The target was a bacterial Pleckstrin homology domain-containing protein from Actinomycetota.

Target sequence: MATLAVEGDELHLQLSTWEKIGAFHSDIRVPTDSVAAVDVATVPRSTVRGMRSPGTGLPGVVALGTWRYRGGPDFIAVYRNRPSVVVTLRNQPFTRLIVSVDDPDAVAAEIRRAIPSAAA

Starting nanobody, numbered sequentially along its chain: QVQLVESGGGLVQSGDSLRLSCTASGRTSLILIMGWYRQAPGKRRELVADIFPDDRTNYADSVKGRFTISRDNTKDTVYLQMNSLKPEDTAVYYCNAILILGGEQYWGKGTQVTVSS

Folding the sequences together gives this model.
Amino acid sequence: MATLAVEGDELHLQLSTWEKIGAFHSDIRVPTDSVAAVDVATVPRSTVRGMRSPGTGLPGVVALGTWRYRGGPDFIAVYRNRPSVVVTLRNQPFTRLIVSVDDPDAVAAEIRRAIPSAAA
Amino acid sequence: QVQLVESGGGLVQSGDSLRLSCTASGRTSLILIMGWYRQAPGKRRELVADIFPDDRTNYADSVKGRFTISRDNTKDTVYLQMNSLKPEDTAVYYCNAILILGGEQYWGKGTQVTVSS
């Protein structure tokens, strides 16, 4: 399963070997200042949007890879029965990272602490 | 193409154990997820347990602590160890494989498990 962690000034989405193969993608690193929002959710049907290109997907079971749509694309690594973190990005190749993680509240809190204050 | 063959079903009494096996053949190197579903009479097919390539597992709430999914070293055979069986576990149990890329699913023919009180 993927991990999502703050490493210095970057947010690092680390994929396992199987996830890299299934997603047709390597690890993703984005600046922490590119993070516009962080949410914790069970991934509802409306969260996964668009067409998979490329990746692995079976609705309601697994979604792994790139989902392209108007306002996208999203990178998705979600599995059923696992909570997810939704990271909304600005000025990045992906509009959102949607990732199943073991402790979503802790992960979201870590990311939020790393977001520069808009008032600063 | 992947073929799945289940075995190990049968008639047992409440509190007994059974072990189901499912062997995959064909293009098994493309399998991402293997698992077990069940369908009781008049109900929809439901997930019982699945296992991922890194050996992470998921279980339905109704079977947690009683059932264990496992896989042999080749990853072509999965097992479902079913302990403390209840009449509510009575169903046809289906093996399932989900392939990398495209997410194609393959199903076995199913094996009947019947638990009498």

All structures and outcomes here were computed, with the effect of each change inferred from a predicted interface rather than measured.

The first round changed I to L at position 100, in the binder's CDR3. The starting design had no reliable pose, so the isoleucine's partners were unknown. The predicted result was an improvement, and the variant became the running best. L100 rested against I21 in a target helix. Leucine branches farther from the backbone than isoleucine, which may have suited this hydrophobic surface.

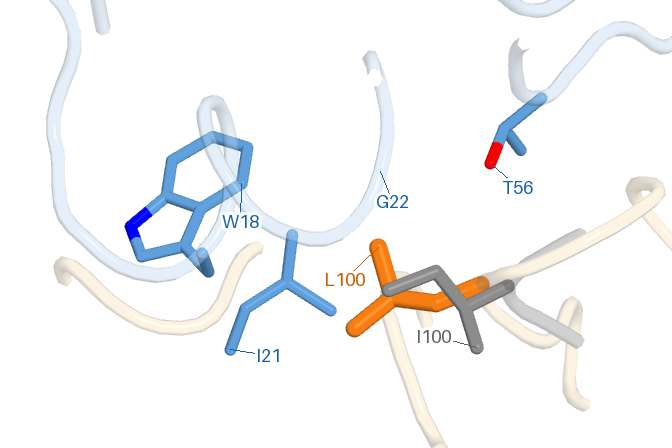
I to L at position 100 near target W18, I21, G22 and T56, with old side chains gray, new ones orange and target residues blue. In every panel, a dashed line is a polar contact in that particular model; the discussion ignores those that don't recur across predictions.

Round two changed G to Y at position 102 and Q to I at position 105, both in CDR3. The glycine had grazed target R52, G55, T56 and G57, while the glutamine lay against target L58. The modelled grip loosened, and the pair was dropped. I105 still met L58, but Y102 found no lasting partner, and binder I33 left target V62. The added hydrophobic bulk apparently bought no new packing.

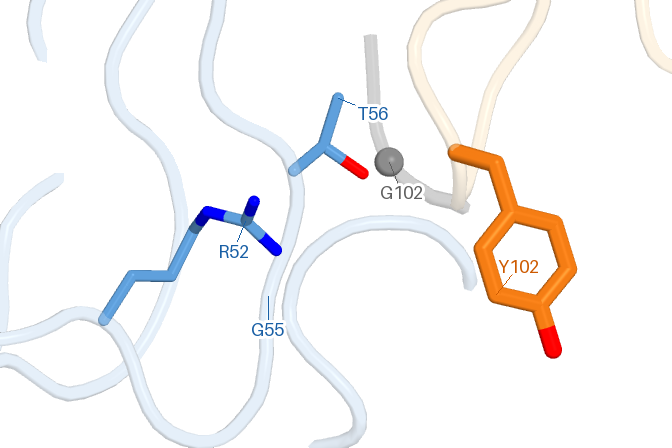
G to Y at position 102, with target R52, G55 and T56.

Round three changed N to L at position 58, in CDR2, where the asparagine had only brushed the target loop of R80, N81 and R82. This appeared to have little effect on predicted binding and was not kept. In a shifted pose, the leucine touched target M1, R82 and D102, and the binder gained packing on Y79 and R80. It also lost contacts with target V62 and a salt bridge to D102, so gains and losses may have cancelled.

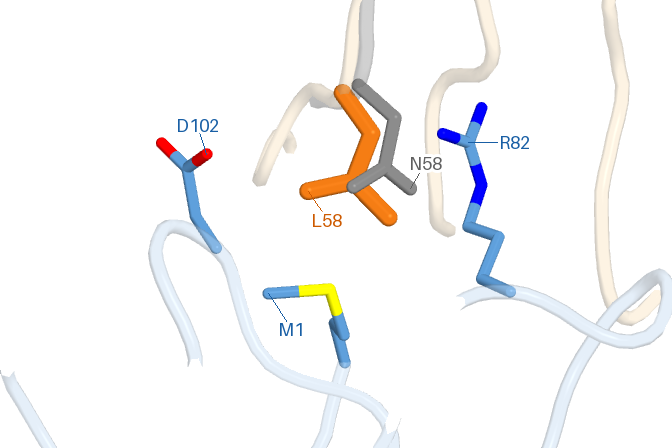
N to L at position 58, with target M1, R82 and D102 and the old binder laid onto the new pose.

Round four changed L to D at position 101. This CDR3 leucine had packed against target F24 and made a backbone hydrogen bond to target T56. Predicted recognition was far poorer, and the leucine stayed. The variant had no dependable pose. A carboxylate is costly to strip of water and was probably a poor substitute beside an aromatic ring.

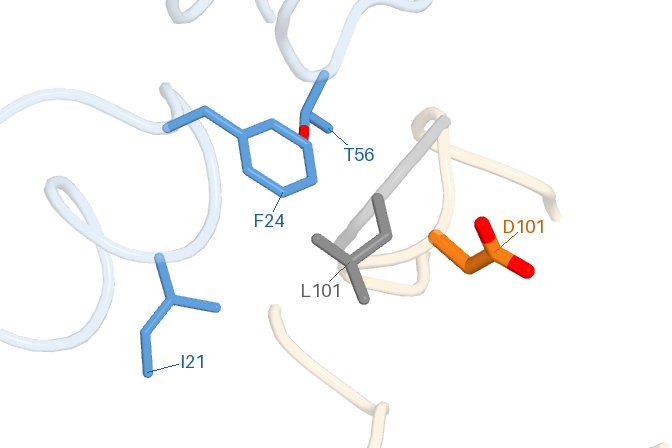
L to D at position 101, overlaid on the earlier pose with target I21, F24 and T56.

Round five changed P to S at position 53 and R to L at position 56, both in CDR2. The proline had leaned on target W18. The arginine had touched target M1 and formed a salt bridge with D102, though it lay near the like charge of R82. The pair severely compromised predicted affinity and was discarded. No credible pose remained, perhaps because a nonpolar contact and a charge pair were removed together.

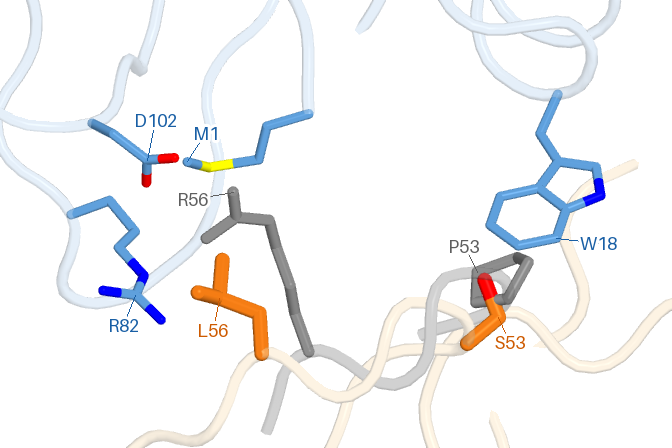
P to S at position 53 and R to L at position 56, with target M1, W18, R82 and D102.

Round six changed L to K at position 32 and I to F at position 33, in CDR1. Both old residues had packed against V62 on a target strand, and the leucine also reached W18. The computed result was a large setback, and neither change was retained. The model could not place the binder with confidence. A charge on this hydrophobic patch, crowding by the new ring, or both could have been responsible.

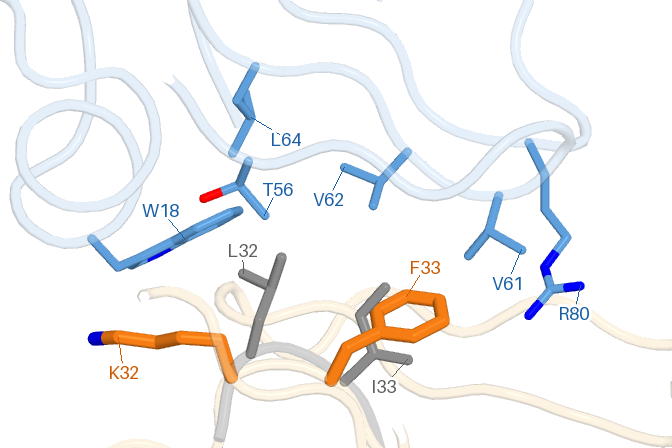
L to K at position 32 and I to F at position 33, overlaid on the earlier pose with target W18, T56, V61, V62, L64 and R80.

Round seven changed D to G at position 54, where the CDR2 aspartate had hydrogen-bonded to the backbone of target M1. The predicted grip loosened greatly, and the aspartate was kept. The variant lacked a settled pose. Glycine has no side chain to accept that bond and may also have made the loop more flexible.

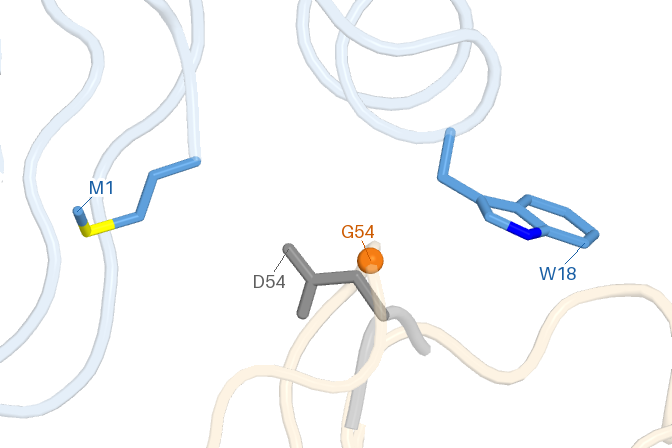
D to G at position 54, with target M1 and W18.

Round eight changed P to A at position 53 and G to P at position 102. The old proline had contacted target W18, and the glycine had skimmed target R52 and G55 through G57. The pair appeared to impair predicted binding severely and was set aside. No trustworthy pose emerged. Alanine offers a tryptophan less surface, and proline restricts the backbone, but these effects could not be separated.

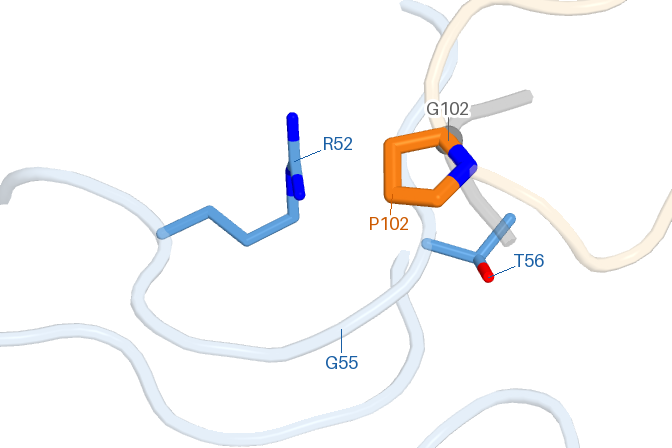
G to P at position 102, with target R52, G55 and T56.

Round nine changed G to S at position 102 alone, at the same light contact with the target. Predicted recognition was much poorer, so the running best stood. The binder again had no reliable placement. The glycine's faint contacts did not explain so large an effect from so small a side chain.

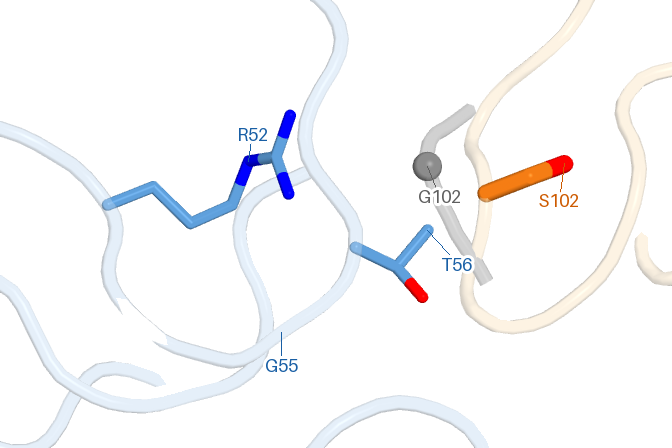
G to S at position 102, overlaid on the earlier pose with target R52, G55 and T56.

Round ten changed D to G at position 55 and R to S at position 56. The aspartate had no stable target partner, whereas the arginine had touched M1 and paired with D102 of the target. The changes compromised predicted affinity and were not adopted. S56 still met M1 but could not form the salt bridge. Binder D50 also lost its salt bridge to target R80, and binder L32 and I33 left V62, suggesting a disturbance beyond the altered residues.

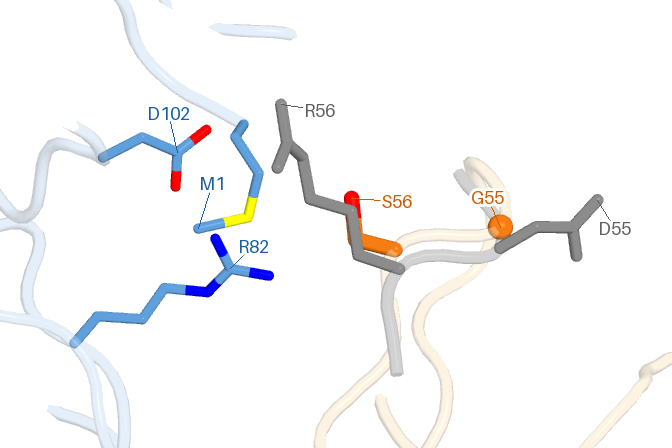
D to G at position 55 and R to S at position 56, with target M1, R82 and D102.

Round eleven changed only D to G at position 55, the CDR2 site without a regular target contact. The prediction was a setback, and the change was dropped. The glycine made no steady contact either, yet binder L32 and I33 again came away from target V62. The aspartate may have helped shape its loop, and its removal could account for the previous round's decline without any contribution from position 56.

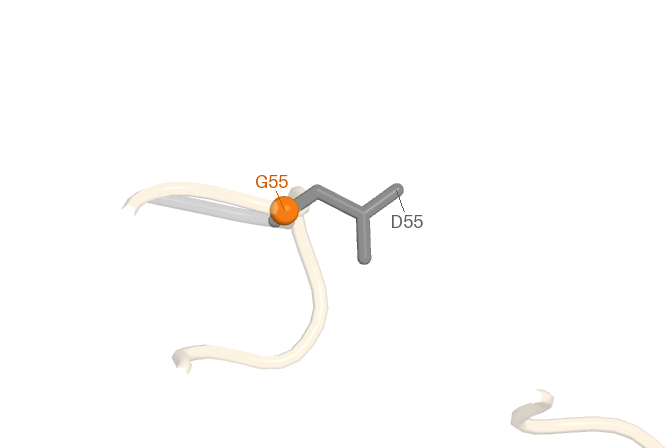
D to G at position 55, with the old binder laid onto the new pose and no target residue close enough to draw.

Round twelve changed I to L at position 33 and P to I at position 53, which had packed against target V62 and W18, respectively. The modelled grip tightened, and both changes entered the running best. L33 only grazed target V61, while I53 kept the contact with W18. Binder L100 gained packing on target G22 and took over from L101 the backbone hydrogen bond to T56, although binder R56 lost its salt bridge. Isoleucine may have covered the tryptophan better than proline, but neither change was tested alone.

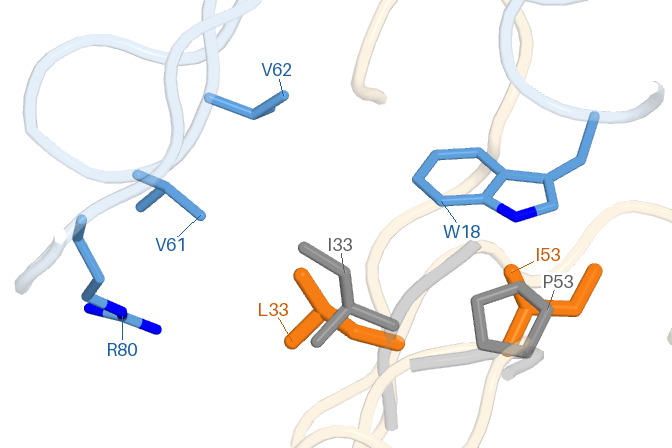
I to L at position 33 and P to I at position 53, with target W18, V61, V62 and R80.

Round thirteen changed F to L at position 52, in CDR2, and G to K at position 102. The phenylalanine had rested on target Y79, and the glycine still lay lightly against target R52 and G55 through G57. The pair appeared to improve predicted binding and was carried forward. L52 reached target M1 and W18 as well as Y79, while K102 had no consistent partner. Binder L32, Y37 and L47 gained packing on target Y79, R80 and N81, respectively, though L100 left I21. The smaller leucine may have allowed closer seating, but its share of the gain was not isolated, and the contacts did not explain why lysine was tolerated where serine had not been.

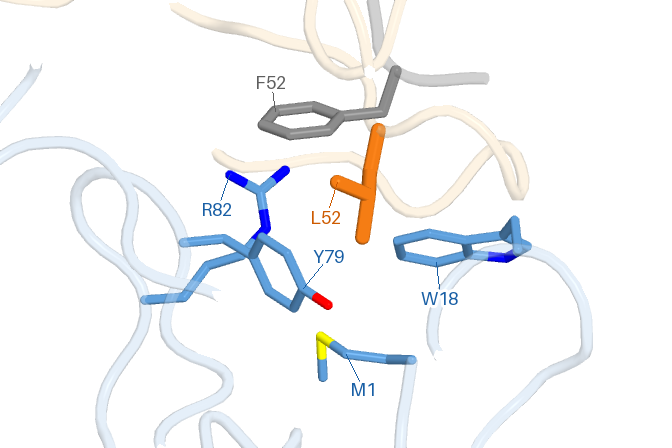
F to L at position 52, with target M1, W18, Y79 and R82.

Round fourteen changed L to I at position 32 and I to L at position 98, in CDR3. The leucine had packed on target W18 and Y79, and the isoleucine on target L58. Predicted recognition was far poorer, and both changes were rejected. I32 lost steady contact, and L98 moved onto target V61 and V62. The salt bridge from binder D50 to target R80 disappeared, as did the packing of binder L101 on I21. Since both swaps preserved size and hydrophobicity, side-chain shape was the likely cause.

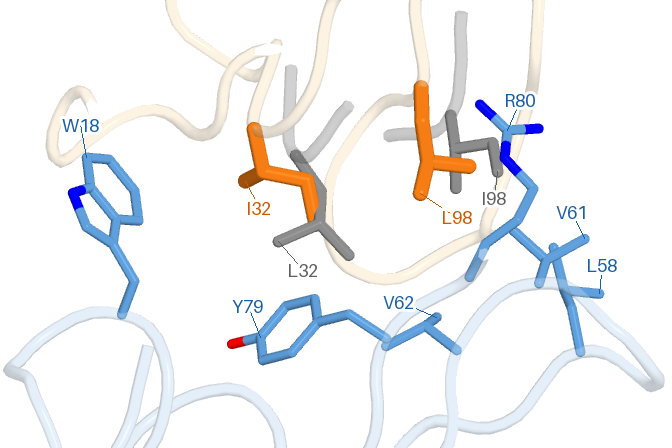
L to I at position 32 and I to L at position 98, with target W18, L58, V61, V62, Y79 and R80.

Round fifteen changed L to Y at position 52 and R to D at position 56. The leucine had nestled among target M1, W18 and Y79. The arginine had touched M1, made a backbone hydrogen bond to R82 and was once more paired with target D102. The changes sharply compromised predicted affinity and were abandoned. No convincing pose was found. Tyrosine may have crowded the site, and aspartate would be expected to repel D102.

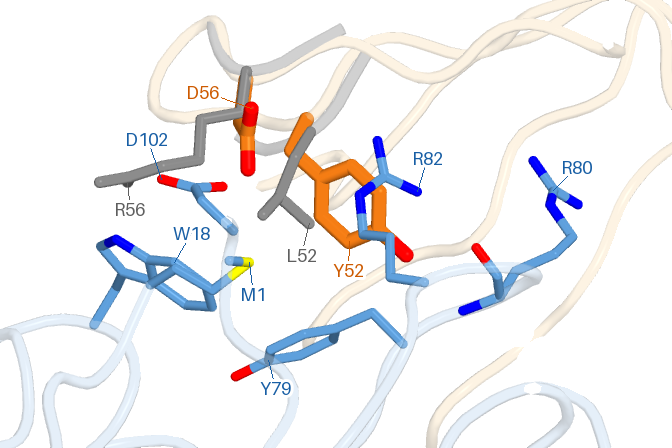
L to Y at position 52 and R to D at position 56, overlaid on the earlier pose with target M1, W18, Y79, R80, R82 and D102.

Round sixteen changed D to Q at position 54 and I to T at position 98. The aspartate had bonded to the backbone of target M1 and touched W18, while the isoleucine lay against target L58. The computed outcome was a large setback, leaving the running best unchanged. In a shifted pose, Q54 touched M1 without the hydrogen bond, T98 scarcely reached L58, and binder Y37 let go of target R80. Losing both a polar anchor and hydrophobic surface may have unseated the binder.

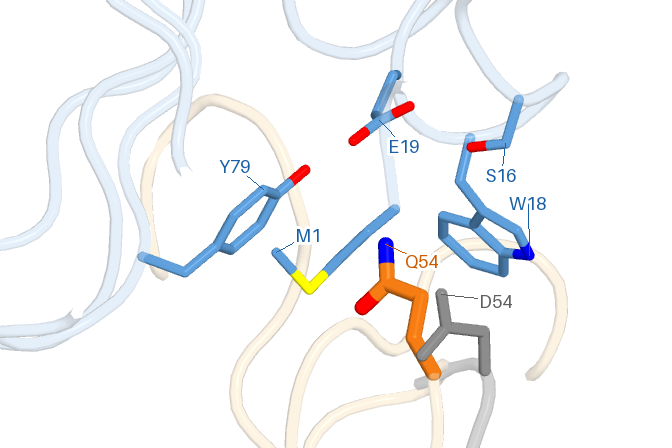
D to Q at position 54, with target M1, S16, W18, E19 and Y79.

Round seventeen changed N to S at position 58. By then the asparagine was hydrogen-bonded to the backbone of target N81 and packed against R82. The predicted grip tightened, and the serine joined the running best. It kept the backbone bond and added another hydrogen bond to N81, while neighboring binder Y59 gained a backbone bond to the same residue. The short polar side chain probably let this loop approach more closely, with bonding that leucine could not have supplied.

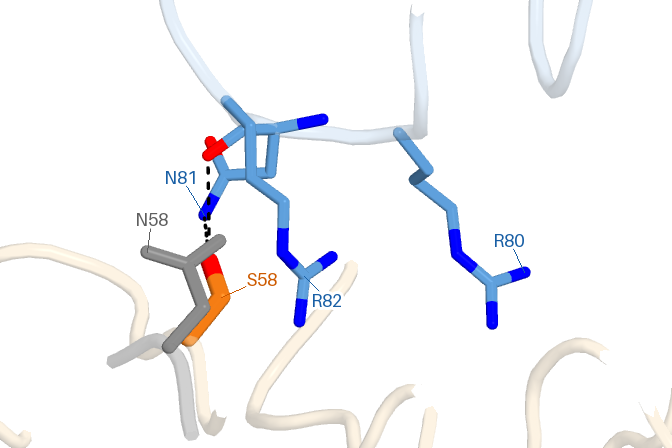
N to S at position 58, with target R80, N81 and R82.

Round eighteen changed N to Q at position 96 and Q to Y at position 105, both in CDR3. The asparagine had hydrogen-bonded to target R80, and the glutamine had lain against target L58. The pair appeared to impair predicted binding and was not kept. Q96 preserved the bond, and Y105 touched target L58 and V61 and bonded to the backbone of P59, but binder D50 lost its packing on R80. The longer amide may have disturbed the fit around that arginine, though the contacts gave no clear explanation.

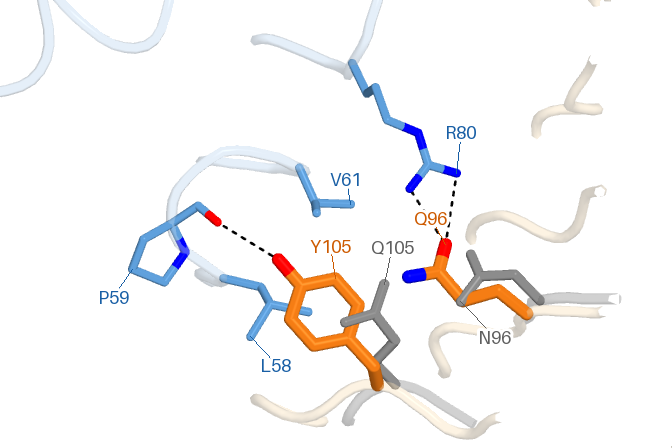
N to Q at position 96 and Q to Y at position 105, with target L58, P59, V61 and R80.

The best design overall came from round seventeen and carried L33, L52, I53, S58, L100 and K102. Its interface was modelled with confidence, and its predicted binding was far better than that of the start.

Final sequence: QVQLVESGGGLVQSGDSLRLSCTASGRTSLILLMGWYRQAPGKRRELVADILIDDRTSYADSVKGRFTISRDNTKDTVYLQMNSLKPEDTAVYYCNAILLLKGEQYWGKGTQVTVSS

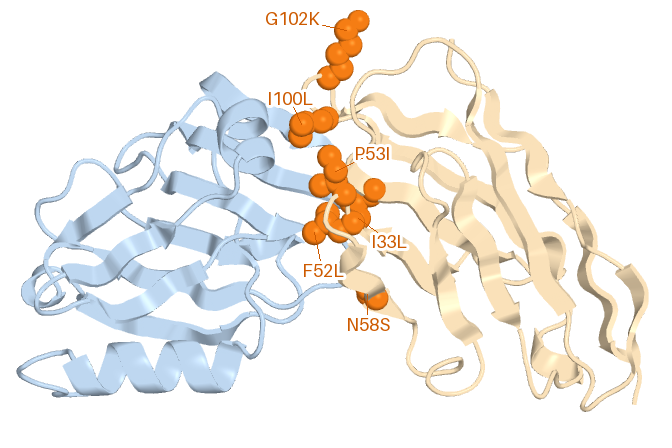
The final complex, with the target pale blue, the binder pale orange and the side chains that differ from the start as orange spheres.

The predictions favored aliphatic side chains of the appropriate shape against the target's hydrophobic surface. Binder L100 and L101 covered target I21, G22 and F24, while L52 and I53 met M1, Y79 and W18. Binder L32 lay on target V62 and Y79, and I98 on L58 and V61.

Around the target's R80 to R82 loop, the predictions favored polar partners. Binder D50 formed salt bridges with both arginines, Y37 and N96 hydrogen-bonded to R80, and a small serine at position 58 bonded to N81. Nearby, binder D54 held the backbone of target M1, and R56 paired with target D102.

The clearest things to avoid, according to the single changes, were an acidic residue at binder position 101, glycine at 54 or 55, and serine in place of glycine at 102. Paired changes argued less directly against shrinking residue 53, removing the positive charge at 56, or altering 32 and 98. Extra contacts alone did not ensure better predicted binding, and the favored design added its packing and hydrogen bonds while keeping the polar network around R80 intact.